Biochemist: Our target is a copper-binding protein from Azospira inquinata, possibly just one domain of it, and our binder is a nanobody.

The target reads: MSPIPIAGQGTVPAESEAPAIPALIRKVDIAKARVMLTHAPVPSLHMSAMTMYFPVKDPAQLQGLKPGMKVQVVFSEREGRVEVAGIRAEE

The starting nanobody reads: QVQLVESGGGLVQPGRSLRLSCAASGYTIRLFTLAWYRQAPGKQRELVASISTGGSTNYADSVKGRFTISRDNGKNTVYLQMNSLKPEDTAVYYCNVEGSIYWGQGTQVTVSS

The two are predicted to dock like this:
């Protein structure tokens, strides 16, 4: 009788303690390292629900993402610009 | 709802000035590069001026020295001061935000005697 391990260990979420925001992928632009998202409101950044391209902090996070996928997104501000700090498909 | 509303266009004589405004709603402009574009009849939309979040500006050669882009983050508004207007500046002017798919109706600028 073993306790179930806690899922989600081993990633580095400290910089992204901001809430994950539900979104729908509209387009993925690998060449420009950006993703078009229809996302829920982001009150901490004064953003309503919208559809826009956002740059992605780590372009490798775009691997395997396709239009139509539902995702959880962490936005951050870096150098005065909004970017996707983390993005993961919903299970 | 994201919205961009351009205003300040009109009919003016060559050599006169106009000041365009673009009011944004649904997000703060502070976090984005902003730009003005224009489209004359039968031509492709072209970049006129841009301003980064840090305030760095860039201009098309045809307007350099005559036009000035600025931003007021507190009013969520971007401006285009257009001096020494020429007939070649006649176009519909649009503002936009880097990465946005949203375009407003634009504001018409007509420079004619």
């Amino acid at each position: 009788m073993s306790p179930i391990p806690i899922a989600g260990q081993g990633t580095v979420p400290a910089e992204s303690e901001a809430p994950a925001i539900p979104a729908l992928i509209r387009k993925v632009d690998i060449a420009k390292a950006r993703v078009m998202l229809t996302h829920a409101p982001v009150p901490s950044l004064h953003m309503s629900a919208m559809t826009m391209y956002f740059p992605v902090k780590d372009p490798a996070q775009l691997q395997g993402l396709k239009p139509g996928m539902k995702v959880q997104v962490v936005f951050s501000e870096r150098e005065g610009r909004v970017e996707v700090a983390g993005i993961r498909a919903e299970e | 709802q994201v919205q961009l509303v351009e205003s300040g266009g009109g009919l003016v004589q060559p050599g006169r000035s106009l000041r365009l405004s673009c009011a944004a709603s649904g997000y703060t402009i502070r976090l984005f590069t902003l730009a003005w574009y224009r489209q004359a009849p039968g031509k492709q939309r072209e970049l006129v001026a841009s301003i980064s979040t840090g305030g760095s500006t860039n201009y098309a050669d045809s307007v350099k020295g005559r036009f000035t882009i600025s931003r007021d983050n507190g009013k969520n508004t971007v401006y285009l001061q257009m001096n020494s207007l020429k007939p070649e500046d006649t176009a519909v002017y649009y503002c936009n935000v880097e990465g946005s798919i949203y375009w407003g109706q634009g504001t018409q600028v007509t420079v004619s005697s």

Where do they meet?

Structural biologist: On target strands and loops comprising Met36, Leu45 to Phe54, Glu77, and Glu79 to Val82. Numbering runs sequentially along each chain, without an antibody scheme. Every structure and binding effect here is computed, not measured.

Biochemist: Each round changes the baseline, our best nanobody so far. Tell me if Thr53→Val with Gly99→Tyr compromises binding.

Structural biologist: Yes, predicted binding is compromised. In the baseline, Thr53 in CDR2 rests against target Gly80, while Gly99 in CDR3 forms a backbone hydrogen bond with target Tyr53. The variant cannot be placed reliably, so neither change can be singled out.

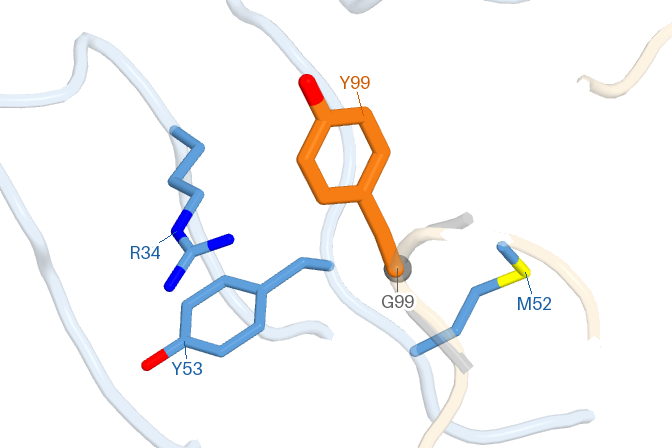
Gly99→Tyr near target Arg34, Met52 and Tyr53, with the old residue gray, the new orange and the target blue. Here and below, any dashes link polar atoms that lie close in one sampled model; a bond that most other predictions lack is treated as absent in the text.

Biochemist: Does Thr53→Ile with Ile101→Leu sacrifice binding strength?

Structural biologist: Yes, much of the predicted strength goes. Ile101 in CDR3 lies against target Met36 and Thr51. Leucine branches differently and might fit poorly there, but no dependable model of the complex emerges.

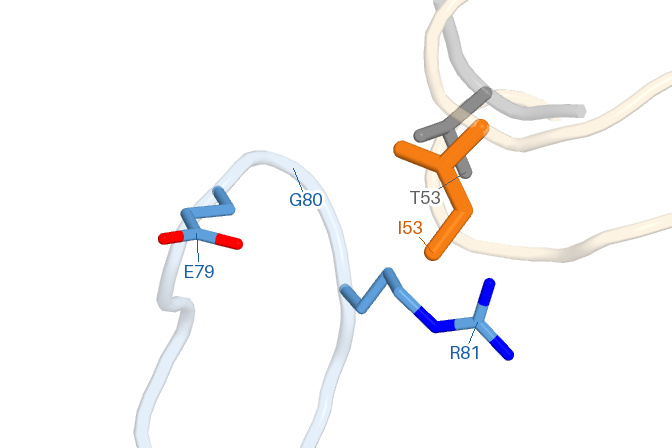
Thr53→Ile, overlaid on the earlier pose, near target Glu79, Gly80 and Arg81.

Biochemist: What verdict would you give Thr53→His with Gly54→Arg?

Structural biologist: Favourable; computed binding goes up. His53 keeps threonine's contact with target Gly80, adds Arg81 and hydrogen-bonds to the Glu79 backbone. Where Gly54 has no consistent partner, Arg54 forms a salt bridge with target Glu79. A donor and a positive charge plausibly suit this acidic spot, and both join the baseline.

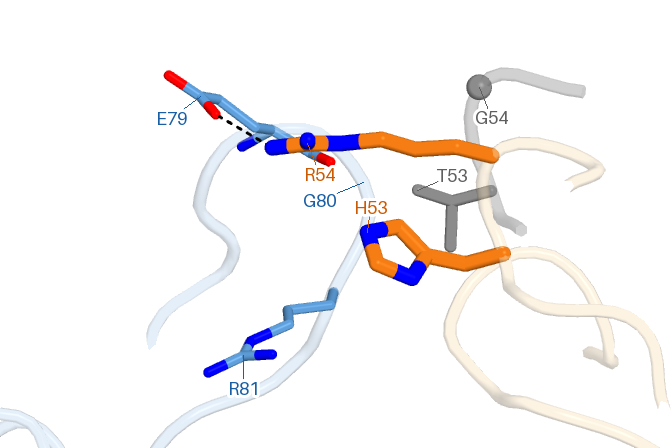
Thr53→His and Gly54→Arg near target Glu79, Gly80 and Arg81.

Biochemist: Does Arg54→Gly with Gly99→Phe improve binding, or is it a liability?

Structural biologist: It's a major predicted liability, with no trustworthy pose. Glycine cannot keep the salt bridge to target Glu79, and a ring at binder position 99 may disturb the backbone pairing with target Tyr53.

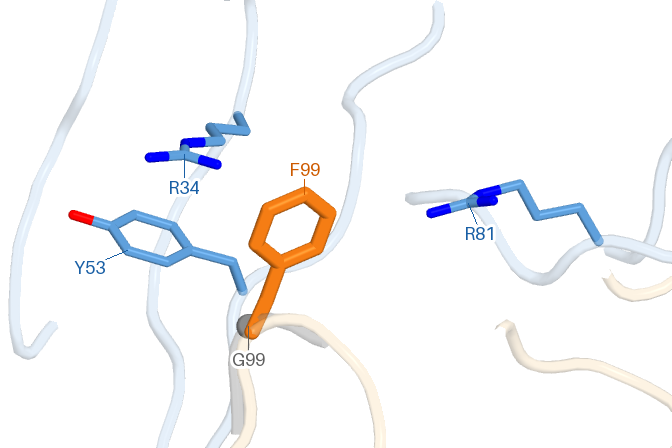
Gly99→Phe near target Arg34, Tyr53 and Arg81.

Biochemist: Give me a call on Arg54→Tyr with Ser100→Pro: keep, cut, or indifferent?

Structural biologist: Cut; modelled binding worsens sharply, and the placement is uncertain. Tyrosine lacks the charge that complements target Glu79. Ser100 only grazes target Thr51 and Met52, but proline could distort the CDR3 backbone beside them.

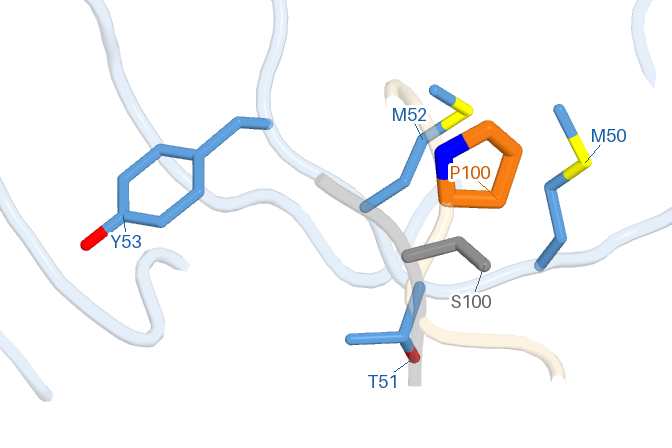
Ser100→Pro, overlaid on the earlier pose, near target Met50 to Tyr53.

Biochemist: Tell me if Gly26→Asp with Gly99→Ala compromises binding.

Structural biologist: Yes, severely, by prediction. Both glycines hydrogen-bond through their backbones, Gly26 in CDR1 to target Ser48 and Gly99 to target Tyr53. Either position may need glycine's smallness or flexibility, though without a reliable pose that remains inference.

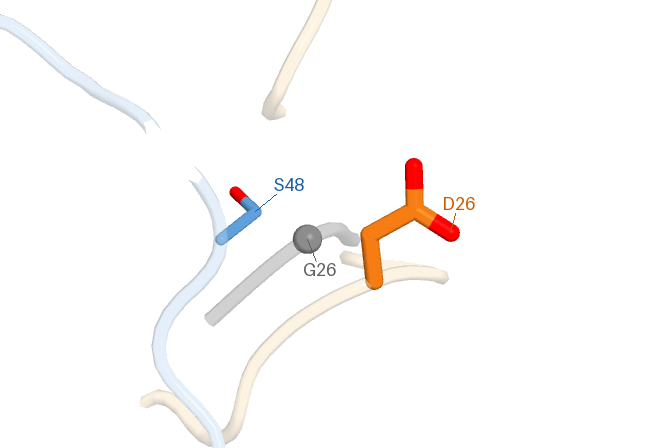
Gly26→Asp near target Ser48.

Biochemist: Does Leu31→Ile with Tyr102→Trp sacrifice binding strength?

Structural biologist: Yes, a large loss is expected. Leu31 in CDR1 sits against target Glu77, Gly80 and Val82. Tyr102 in CDR3 touches target Met50 and Thr51, hydrogen-bonding to the latter's backbone. Altered branching or a larger ring might spoil these fits, but the new contacts are unresolved.

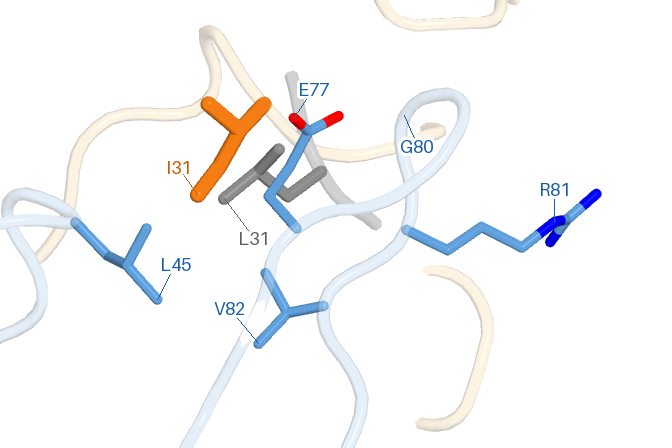
Leu31→Ile near target Leu45, Glu77, Gly80 and Val82.

Biochemist: What is your verdict on Thr28→Arg with Leu31→His?

Structural biologist: Favourable; predicted binding rises. In CDR1, Arg28 retains threonine's packing against target His46 and adds a hydrogen bond to it. His31 still meets target Glu77 and Val82, and hydrogen-bonds to the Gly80 backbone, which leucine's side chain cannot do. That apparently outweighs binder Phe32 losing touch with target Met47. Both changes carry forward.

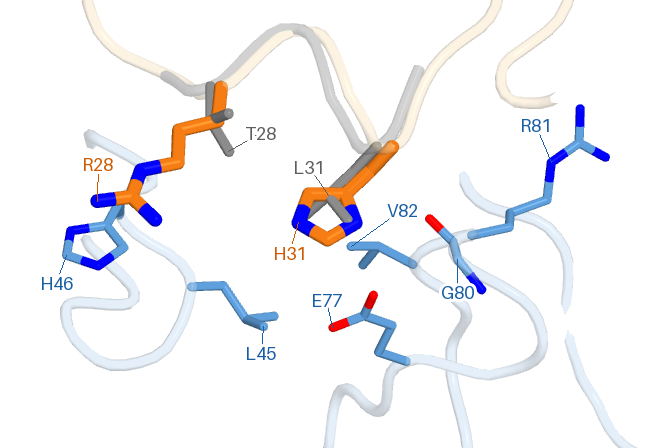
Thr28→Arg and Leu31→His near target His46, Glu77, Gly80 and Val82.

Biochemist: Is His53→Tyr with Gly99→Ile an improvement or a liability?

Structural biologist: A serious liability in the model, which finds no convincing pose. Replacing His53 risks its hydrogen bond to target Glu79, while branched isoleucine may hinder the backbone's approach to target Tyr53.

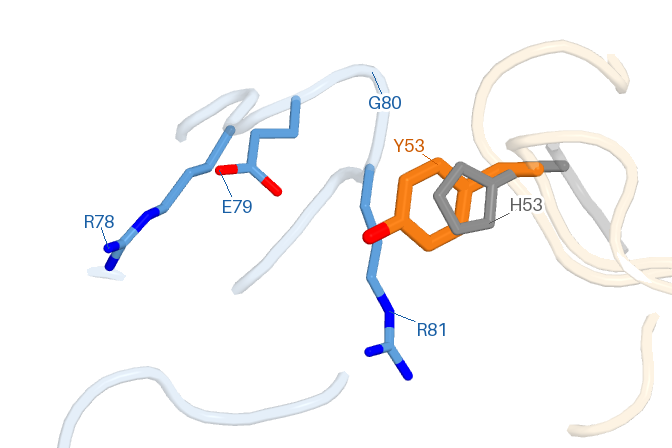
Binder His53→Tyr near target Arg78 to Arg81.

Biochemist: Arg54→Gly with Gly99→Phe comes up again, on the newer baseline. Keep, cut, or indifferent?

Structural biologist: Cut; predicted binding again falls steeply, with no settled pose. The CDR1 additions apparently cannot compensate for removing the charge facing target Glu79 while adding bulk opposite target Tyr53.

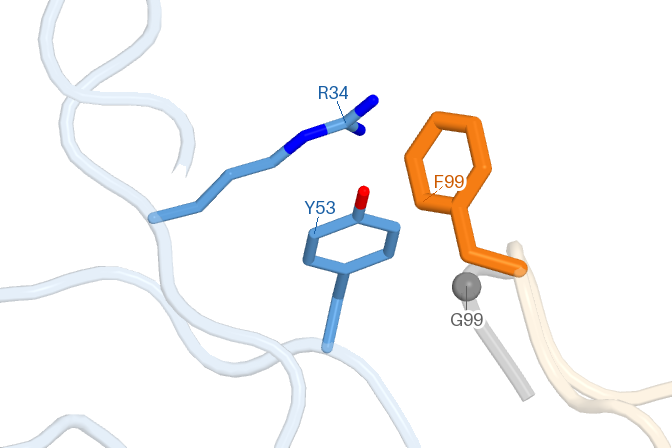
Gly99→Phe near target Arg34 and Tyr53.

Biochemist: Tell me if Gly26→Val with Phe32→Ile compromises binding.

Structural biologist: Yes, computed binding suffers greatly. Phe32 in CDR1 nestles among target Met52, Phe54 and Val82, a hydrophobic patch that isoleucine may fill less well. Valine could also strain the backbone that bonds to target Ser48. The variant's pose is too uncertain to tell.

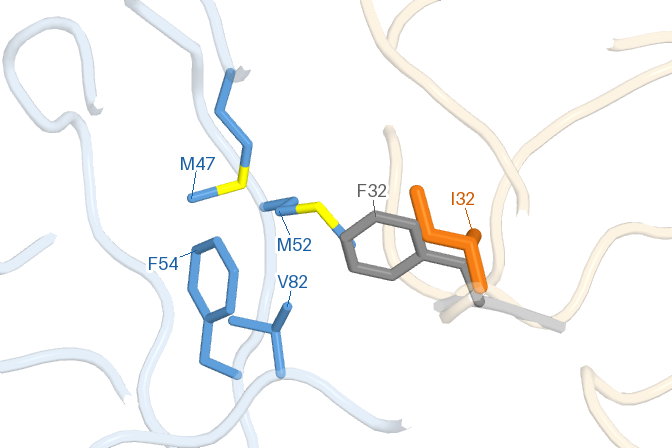
Phe32→Ile, overlaid on the earlier pose, near target Met47, Met52, Phe54 and Val82.

Biochemist: Does Val97→Asp with Tyr102→Thr sacrifice strength?

Structural biologist: Yes, heavily, in the prediction. Val97 in CDR3 brushes target Met52, so aspartate would put a charge beside a greasy side chain. Threonine probably lacks tyrosine's reach to target Met50 and Thr51. No firm pose is available to check either idea.

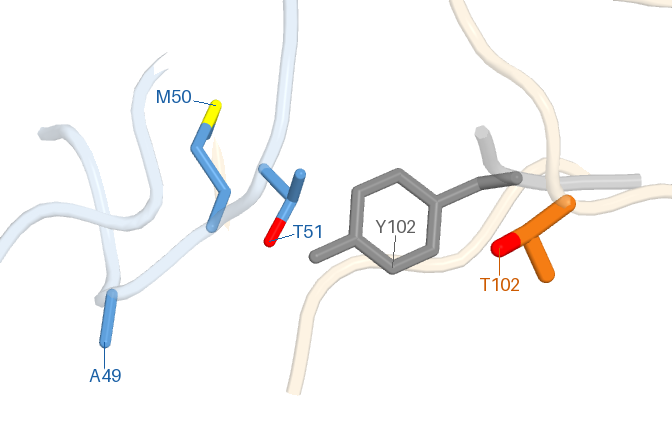
Tyr102→Thr, overlaid on the earlier pose, near target Ala49, Met50 and Thr51.

Biochemist: What verdict would you give Leu34→Met with Ser52→Thr?

Structural biologist: Very favourable; predicted binding climbs markedly, and both enter the baseline. Yet neither position 34 in CDR1 nor 52 in CDR2 consistently touches the target, before or after. Elsewhere, binder Phe32 regains target Met47, and binder Ile101 gains a backbone hydrogen bond with target Thr51 while losing Met36. The changes may help position the loops, but the contacts don't fully explain so large a gain.

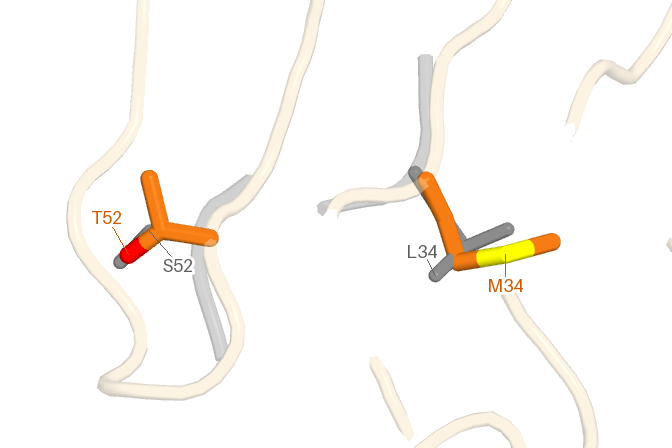
Leu34→Met and Ser52→Thr, with no target residue close enough to draw.

Biochemist: Does Tyr27→Met with Tyr102→Asp improve binding, or is it a liability?

Structural biologist: It's a predicted liability. Tyr27 in CDR1 leans on target Met50, whereas Met27 only skims His46 and Met47. Asp102 hardly reaches target Thr51, giving up tyrosine's packing and hydrogen bond. Other contacts shift too: binder Ile101 recovers target Met36 but loses its backbone bond, and binder Phe32 leaves target Phe54. Taking both rings off Met50 is a likely cost.

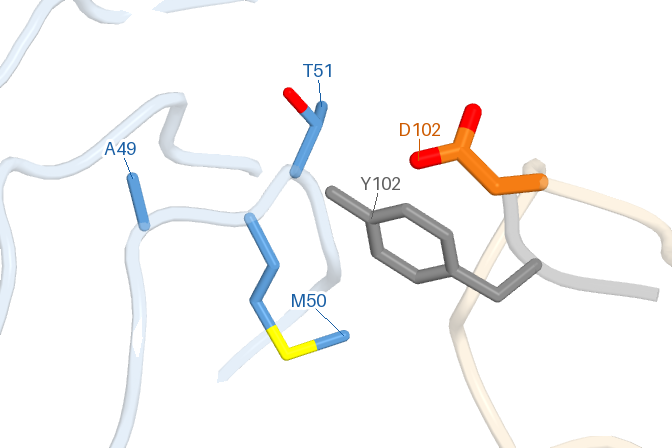
Tyr102→Asp near target Ala49, Met50 and Thr51.

Biochemist: Your call on Arg28→Gly with His31→Leu: keep, cut, or indifferent?

Structural biologist: Cut; expected binding worsens. Gly28 trades packing against target His46 for a backbone hydrogen bond. Leu31 touches target Glu77 and Gly80 to Val82 but lacks histidine's bond to Gly80, and binder Phe32 loses target Phe54. The new contacts seem not to repay those losses.

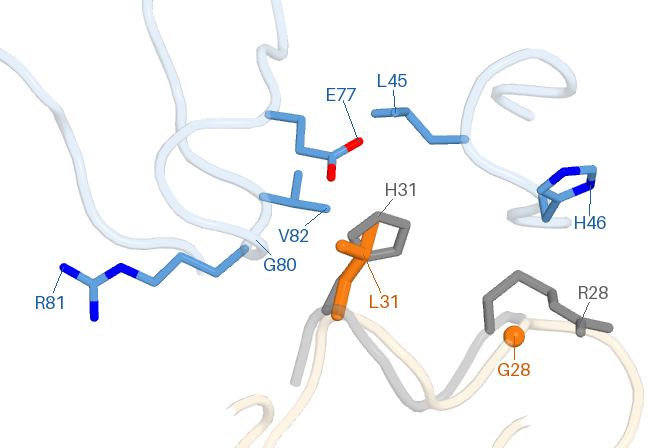
Arg28→Gly and His31→Leu near target His46, Glu77, Gly80 and Val82.

Biochemist: Tell me if Tyr27→Phe with Tyr102→Asn compromises binding.

Structural biologist: Yes, modelled binding weakens. Phe27 rests on target Met47 instead of Met50. Asn102 keeps only a glancing contact with target Thr51, losing the hydrogen bond and the Met50 packing. Keeping a ring at position 27 is apparently not enough in this pair.

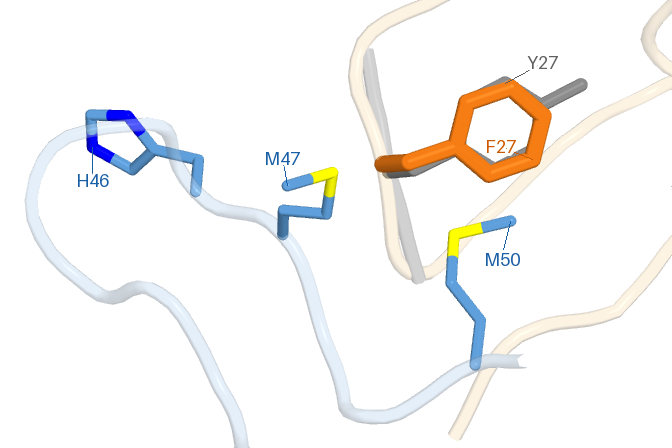
Tyr27→Phe near target His46, Met47 and Met50.

Biochemist: Which design is best overall?

Structural biologist: The one carrying Thr28→Arg, Leu31→His, Leu34→Met, Ser52→Thr, Thr53→His and Gly54→Arg. It is predicted to bind far better than the start, with a confidently modelled interface.

It reads: QVQLVESGGGLVQPGRSLRLSCAASGYRIRHFTMAWYRQAPGKQRELVASITHRGSTNYADSVKGRFTISRDNGKNTVYLQMNSLKPEDTAVYYCNVEGSIYWGQGTQVTVSS

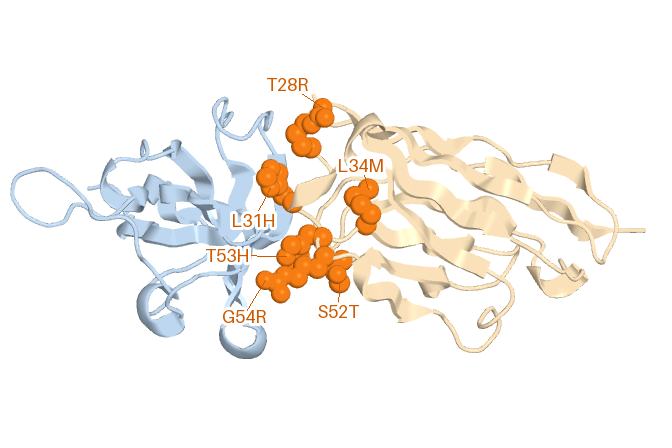
The final complex, with the target pale blue, the binder pale orange and the changed side chains as orange spheres.

Biochemist: So what does this target want from a binder?

Structural biologist: The predictions favour polar contacts around a hydrophobic centre. Binder Phe32 supplies a ring for target Met47, Met52, Phe54 and Val82, while binder Tyr27 and Tyr102 cover Met50. Binder Arg30 and Arg54 pair with target Glu77 and Glu79, histidines at 31 and 53 bond to the nearby loop backbone, and Arg28 rests on target His46. Binder Met34 and Thr52 together seem to help indirectly.

They also favour preserving the backbone bonds from binder Gly26, Gly99 and Ile101 to target Ser48, Tyr53 and Thr51. They argue against replacing those glycines, either tyrosine or Arg54, since every variant doing so fares worse. Because the changes all come in pairs, each residue's own share remains an inference.